# Substitutions in a nanobody modelled against antibiotic biosynthesis monooxygenase

Target, antibiotic biosynthesis monooxygenase: MIAVIFEVQIQPDQQTRYLTLAEELRPLLSHVAGFISIERFQSLATEGKMLSLSWWENEYAVLQWKNHVLHAKAQQEGRESIFDFYKISIAHITREYSFKKDKDNV

Starting nanobody (both chains numbered sequentially): QVQLQESGGGLVQAGGSLRLSCAGSGRTSSLRFMAWFRQAPGKEREFVSSILWSDGSTVYRDSVKGRFTIARDNAANAVYLQMNSLKPEDTAVYYCAALLKGESSLYWGQGTQVTVSS

The two are predicted to dock like this:
Amino acid sequence: MIAVIFEVQIQPDQQTRYLTLAEELRPLLSHVAGFISIERFQSLATEGKMLSLSWWENEYAVLQWKNHVLHAKAQQEGRESIFDFYKISIAHITREYSFKKDKDNV
Amino acid sequence: QVQLQESGGGLVQAGGSLRLSCAGSGRTSSLRFMAWFRQAPGKEREFVSSILWSDGSTVYRDSVKGRFTIARDNAANAVYLQMNSLKPEDTAVYYCAALLKGESSLYWGQGTQVTVSS
């Protein structure tokens, strides 16, 4: 299982545009074989900084999606840039521990 | 360039059904996907459903899964949204959208109003 961490510093006044584009392109992401889920988080410490965490079955699917995202961003940058900074990290999960508080079962 | 025309909206009682249609014209040979979005008054536009043009695979927003069905007609370059078990919270303007291969921006239709009365 692969985690993809997308860190972005969004330019002032561009946060709504970023979220709109992400929602509009959601179908492309959701249709990729091996995609599991995605969630976005807002930084508590740094204004305009967001993190997207996505989960994938394997690295091959991630590489196809990464190349697709970078291609779309290159076309967008010919008109307008949304980010001051971005970084994409691809991580293999070597061990996972979880707890879920659930009282539905008696 | 692609042009999109929605139809099939209207007023329906809760529990009822509607079928939306969207016809695409222009440079449709390079379609990547077609999709339905909706926007209720005072809310942001949100994703509803999409169909990938290459293999016909479908994706749905969780709140409509099992109630809505997207389908395509490749020959007509059209997409349809069958909406069953409609709820008042489904009330919105429904937009057809398309993405072409190699592009990063959606083409949008004009929108069709769907109103679900309780």

All structures and effects on binding described here are computed, not measured.

## Trial 1: V59H

Val59, in CDR2 of the nanobody, rests against Ser30 and His31 of the target and is replaced by histidine. The variant ranks worse than the starting design, which remains the current lead. Its complex cannot be modelled reliably, so the contacts of His59 are unknown. An imidazole ring may be too bulky for the space beside these two target residues.

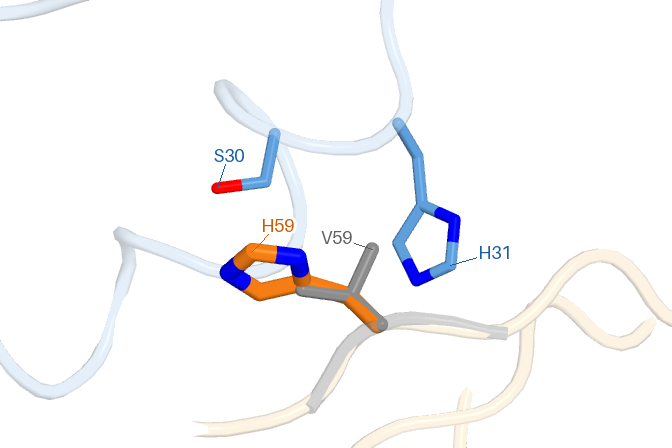
V59H near target Ser30 and His31, with the variant overlaid on the earlier pose, the old side chain in gray, the new one in orange and target residues in blue. The close-ups each come from a single predicted structure, whose polar contacts are dashed; only those that persist from model to model count as bonds in the text.

## Trial 2: S105N

This substitution puts asparagine in place of Ser105, a CDR3 residue that makes no persistent contact with the target. Predicted affinity falls, and the serine is kept. The variant has no dependable binding pose, and the contacts do not explain the loss.

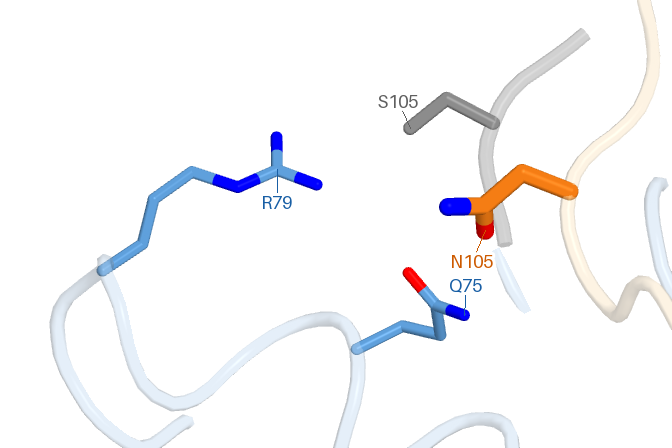
S105N, shown with target Gln75 and Arg79.

## Trial 3: S105D

The same non-contacting Ser105 becomes aspartate, which resembles asparagine in shape but carries a negative charge. The variant scores about level with the current lead and is not adopted. Asp105 forms no lasting contact either, so its charge appears to find no steady partner. Because aspartate is tolerated, size alone is unlikely to account for the asparagine result.

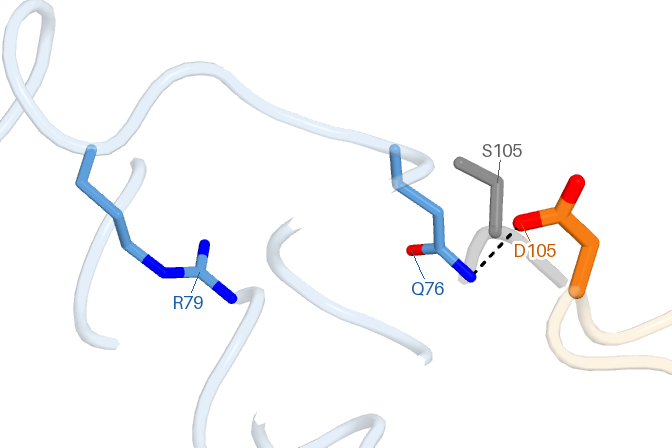
S105D, shown with target Gln76 and Arg79.

## Trial 4: G102H

Histidine replaces Gly102, another CDR3 residue without a stable target contact. Predicted affinity is essentially unchanged, and the starting design stays in place. His102 also fails to engage the target, which suggests that this part of the loop has room for a side chain but little within reach.

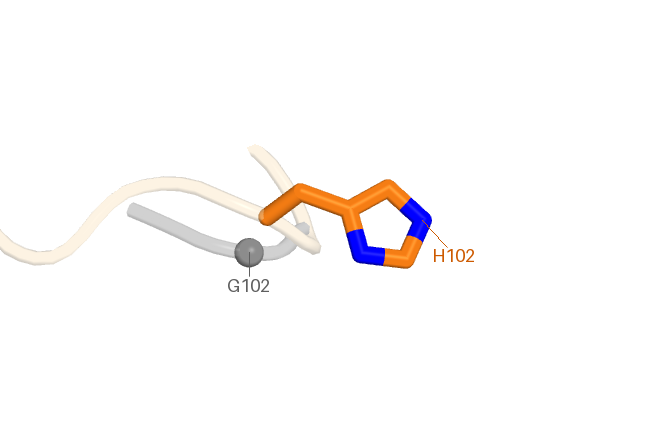
G102H, with the earlier binder overlaid on the new pose and no target residue close enough to be drawn.

## Trial 5: L52F/S57T

Both substitutions affect CDR2 residues that meet the target's His31: Leu52 lies against it, and Ser57 forms a hydrogen bond with it. The double variant scores below the current lead and is discarded. No trustworthy pose emerges. Phenylalanine adds a rigid ring and threonine a methyl group, so crowding around the histidine is plausible, but the two effects cannot be separated.

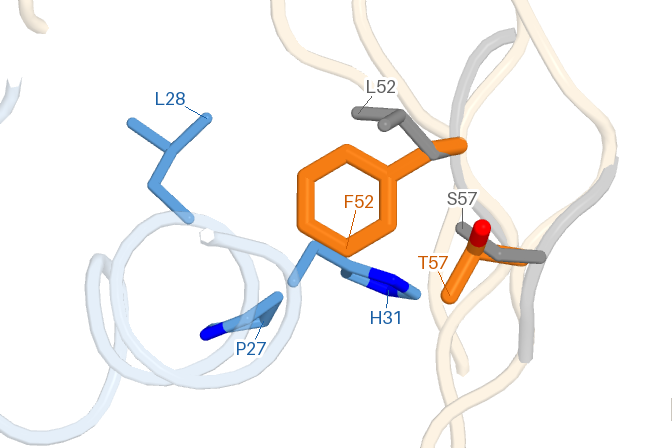
L52F/S57T overlaid on the earlier pose, with target Pro27, Leu28 and His31.

## Trial 6: V59H/S105Q

Histidine again replaces Val59, the binder residue touching target Ser30 and His31, while the non-contacting Ser105 becomes glutamine. This combination ranks worse, and neither change is retained. The model cannot place the variant with confidence. Since V59H is unfavorable by itself, it may be sufficient to explain the result, leaving the effect of Gln105 unknown.

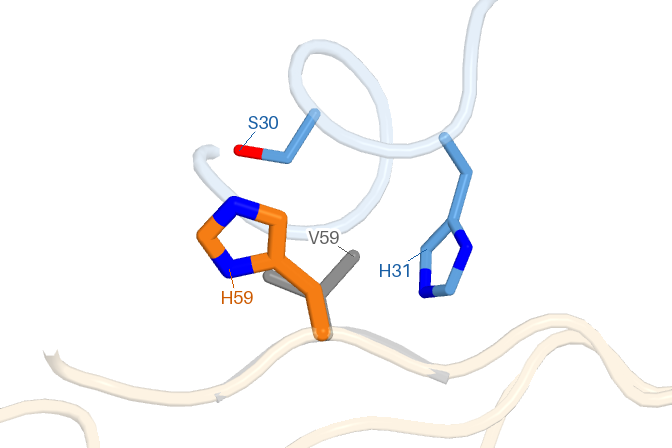
V59H from this trial overlaid on the earlier pose, with target Ser30 and His31.

## Trial 7: R32A/K101Y

Arg32 in CDR1, which contacts the target's Leu28, is shortened to alanine, and Lys101 in CDR3, which has no steady partner, becomes tyrosine. Predicted affinity falls relative to the current lead, so both original residues stay. The binding pose is uncertain. Alanine probably cannot cover Leu28 as the long arginine side chain does, although the new aromatic ring or the removal of two positive charges could also be responsible.

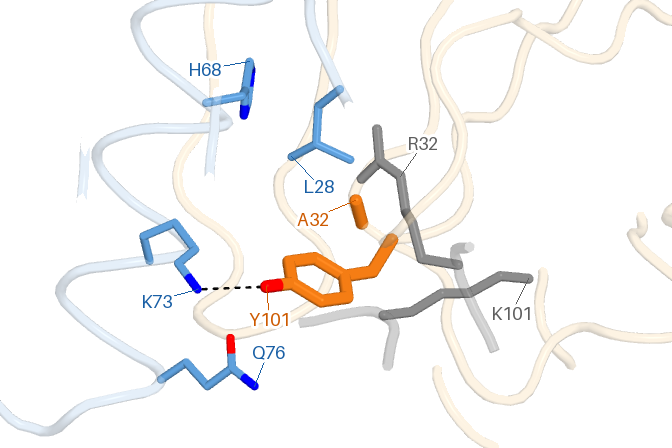
R32A/K101Y, shown with target Leu28, His68, Lys73 and Gln76.

## Trial 8: L52N/V59S

Two hydrophobic CDR2 residues become polar: Leu52, which leans on target His31, changes to asparagine, and Val59, which touches Ser30 and His31, changes to serine. The pair scores below the starting design and is dropped. No reliable complex is obtained. The substitutions may give up nonpolar contact around His31 without supplying a compensating interaction, though neither is tested separately.

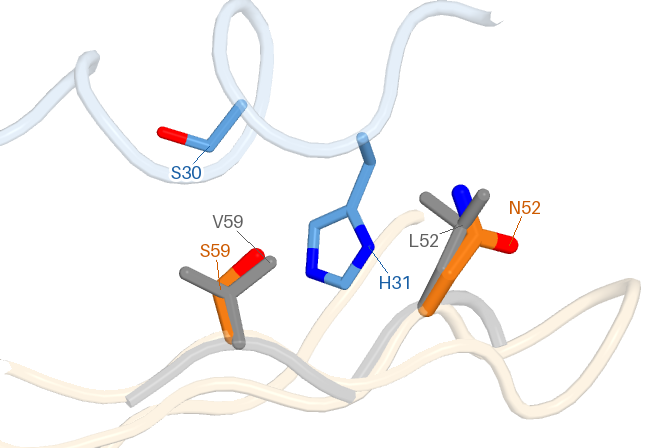
L52N/V59S overlaid on the earlier pose, with target Ser30 and His31.

## Trial 9: V59D

Aspartate replaces Val59, placing a negative charge where the binder meets target Ser30 and His31. Predicted affinity rises sharply, and this variant becomes the current lead.

Asp59 forms a salt bridge with the target's Arg26, and it both touches Ser30 and hydrogen-bonds to it. A short carboxylate suits this site because it can pair with the arginine while accepting a hydrogen bond from the neighboring serine. Histidine and serine cannot supply that negative charge, which may be why the variants carrying them show no such gain.

The interface also shifts elsewhere. Binder Arg45 gains a salt bridge with target Glu24, binder Glu46 comes against Glu23, and binder Ser104 forms a hydrogen bond with His71. Binder Phe47 loses its packing against Glu23, and Ser50 no longer touches Pro27. The benefit therefore probably reflects a resettling of the whole nanobody as well as the local charge pair.

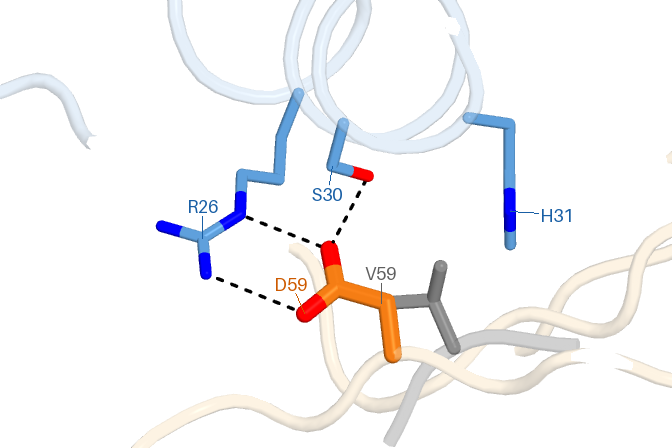
V59D, shown with target Arg26, Ser30 and His31.

## Trial 10: S57R/S104R

Two serines become arginines. In the current lead, Ser57 in CDR2 only grazes target His31, whereas Ser104 in CDR3 touches His71 and hydrogen-bonds to it. The variant ranks better than V59D alone, and both substitutions are carried forward in the new lead.

Arg57 still makes only marginal contact with His31. Arg104 lies against His71 without the serine's hydrogen bond, and binder Leu106 loses contact with target Glu24. These changes do not readily explain the gain. A long arginine side chain may cover the histidine ring more fully, or the added positive charge may complement acidic residues on the target, but this trial cannot assign credit to either position.

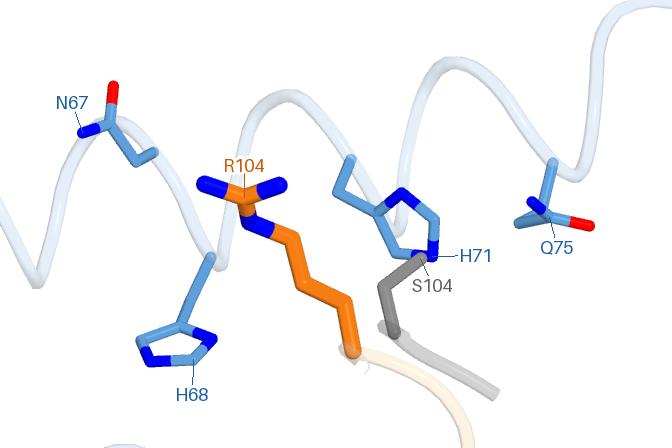
S104R, shown with target Asn67, His68, His71 and Gln75.

## Trial 11: S50M/L99K

Ser50 in CDR2, a hydrogen-bonding partner of target His31, becomes methionine, and Leu99 in CDR3, which sits against target Leu28, becomes lysine. The variant scores far below the current lead and is set aside. It yields no credible pose. Either substitution could be harmful: methionine removes a hydroxyl and adds bulk beside His31, while lysine brings a charge into a contact between two leucines.

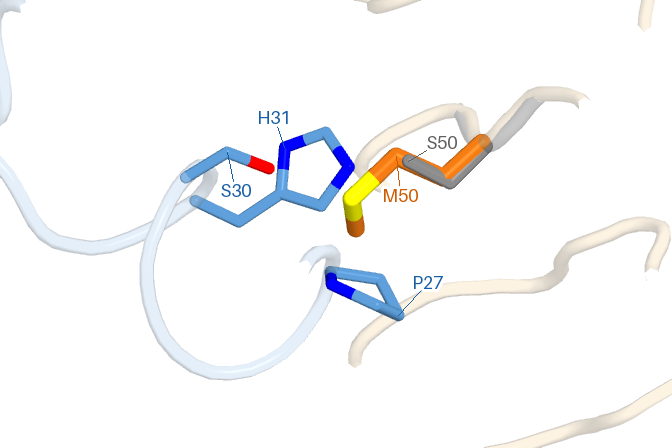
S50M overlaid on the earlier pose, with target Pro27, Ser30 and His31.

## Trial 12: L52I

Leu52, still in contact with the target's His31, is exchanged for its isomer isoleucine. Predicted affinity falls steeply, so the leucine is kept. The variant's placement on the target is unresolved. Isoleucine is similarly hydrophobic but branches closer to the backbone, which could alter either the fit against His31 or the local conformation of CDR2. A need for leucine's particular shape would also fit the losses in the variants containing Phe52 and Asn52.

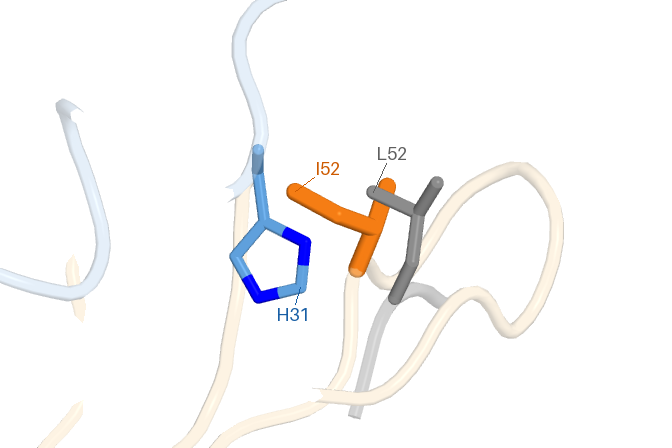
L52I, shown with target His31.

## Trial 13: D59S/R104S

Serine replaces both Asp59, which bridges to target Arg26 and hydrogen-bonds to Ser30, and Arg104, which rests on His71. This variant ranks far worse than the current lead, which is unchanged. No pose is predicted with confidence. Ser104 is compatible with the large gain in trial 9, so removal of the carboxylate that pairs with Arg26 is the more likely cause, although D59S is not tested alone.

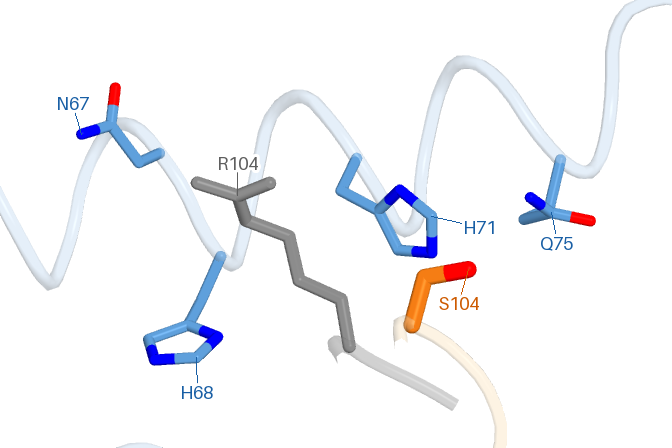
R104S overlaid on the earlier pose, with target Asn67, His68, His71 and Gln75.

## Trial 14: S50L

Ser50 alone is changed, exchanging the hydroxyl that bonds to target His31 for a leucine side chain. A large fall in predicted affinity follows, and the serine stays. The complex again cannot be modelled dependably. Together with the Met50 variant, this result suggests that the position needs a small polar residue, though it does not distinguish loss of the hydrogen bond from crowding.

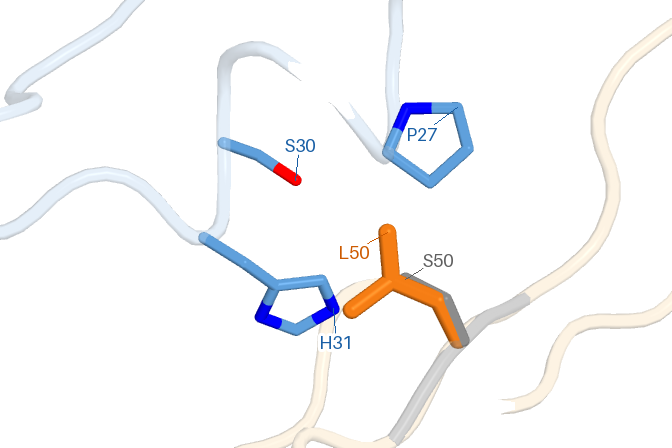
S50L overlaid on the earlier pose, with target Pro27, Ser30 and His31.

## Trial 15: R57S/R104P

Arg57, which just brushes target His31, reverts to serine, and Arg104, which contacts His71, becomes proline. The variant scores far below the current lead, and both arginines are retained. Its binding pose is indeterminate. The pair removes two positive charges and restricts the CDR3 backbone, and either effect might contribute.

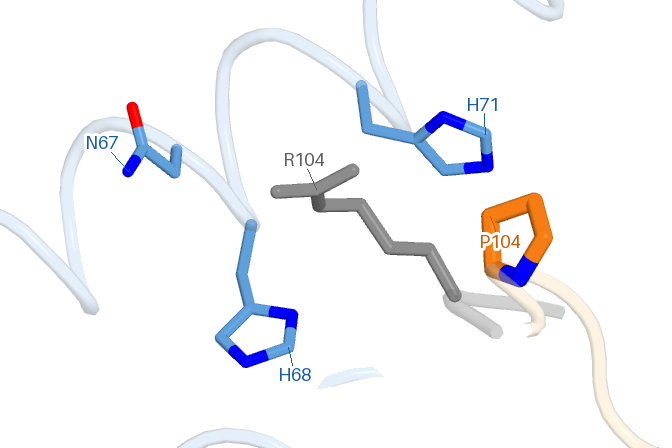
R104P from this trial overlaid on the earlier pose, with target Asn67, His68 and His71.

## Trial 16: R104P

Proline replaces Arg104, the binder residue lying against target His71, with Arg57 left in place. The variant ranks worse, and the current lead stands.

Pro104 still touches His71, but binder Leu99 loses its contact with target Leu28. Proline may reshape CDR3 enough to draw that leucine away. The loss is smaller than in trial 15, which suggests that Arg57 helps, at least alongside Pro104, despite its minimal direct contact.

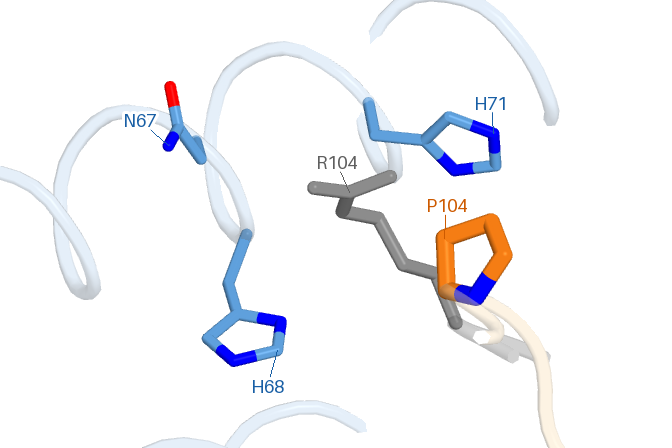
R104P, shown with target Asn67, His68 and His71.

## The resulting design

The best design overall is the lead from trial 10, carrying S57R/V59D/S104R. It ranks far better than the starting nanobody, and its interface is predicted with moderate confidence.

Final sequence: QVQLQESGGGLVQAGGSLRLSCAGSGRTSSLRFMAWFRQAPGKEREFVSSILWSDGRTDYRDSVKGRFTIARDNAANAVYLQMNSLKPEDTAVYYCAALLKGERSLYWGQGTQVTVSS

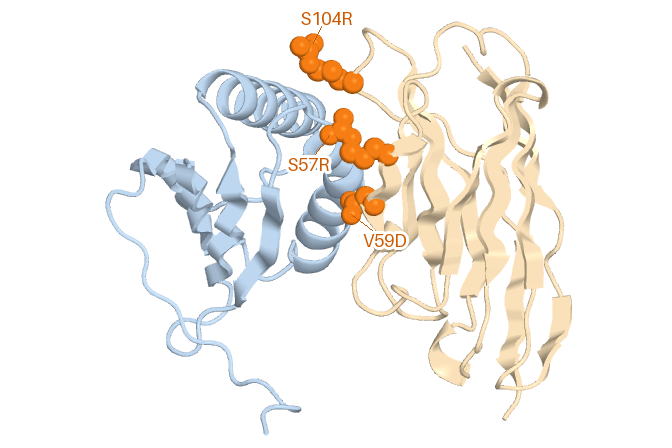
The whole final complex, with the target in pale blue, the binder in pale orange and the side chains that differ from the start as orange spheres.

## What the predictions favor for this target

The modelled site is helical and centers on the target's Glu23 to His31 stretch. The clearest preference is for a short acidic side chain at binder position 59, where aspartate pairs with Arg26 and hydrogen-bonds to Ser30. Target His31 appears to need a close fit, supplied by a small hydrogen-bonding residue at 50 and leucine at 52, with binder Arg32 bonding to its backbone.

The target's nonpolar Pro27 and Leu28 are covered by binder Phe33, Phe37, Phe47 and Leu99. Its acidic Glu23 and Glu24 form salt bridges with framework Arg61 and Arg45, respectively, while Phe47 makes a backbone hydrogen bond to Glu23 and Trp108 lies against Glu24. These framework residues are not varied, so their importance is inferred from the model alone. At target His71, binder Arg104 provides packing and Ser105 a hydrogen bond, and arginines at 57 and 104 are favored as a pair.

The predictions argue against larger hydrophobic residues at 50, even a conservative exchange at 52, histidine or loss of the negative charge at 59, and proline at 104. The CDR3 substitutions at positions without a steady target contact bring no predicted gain.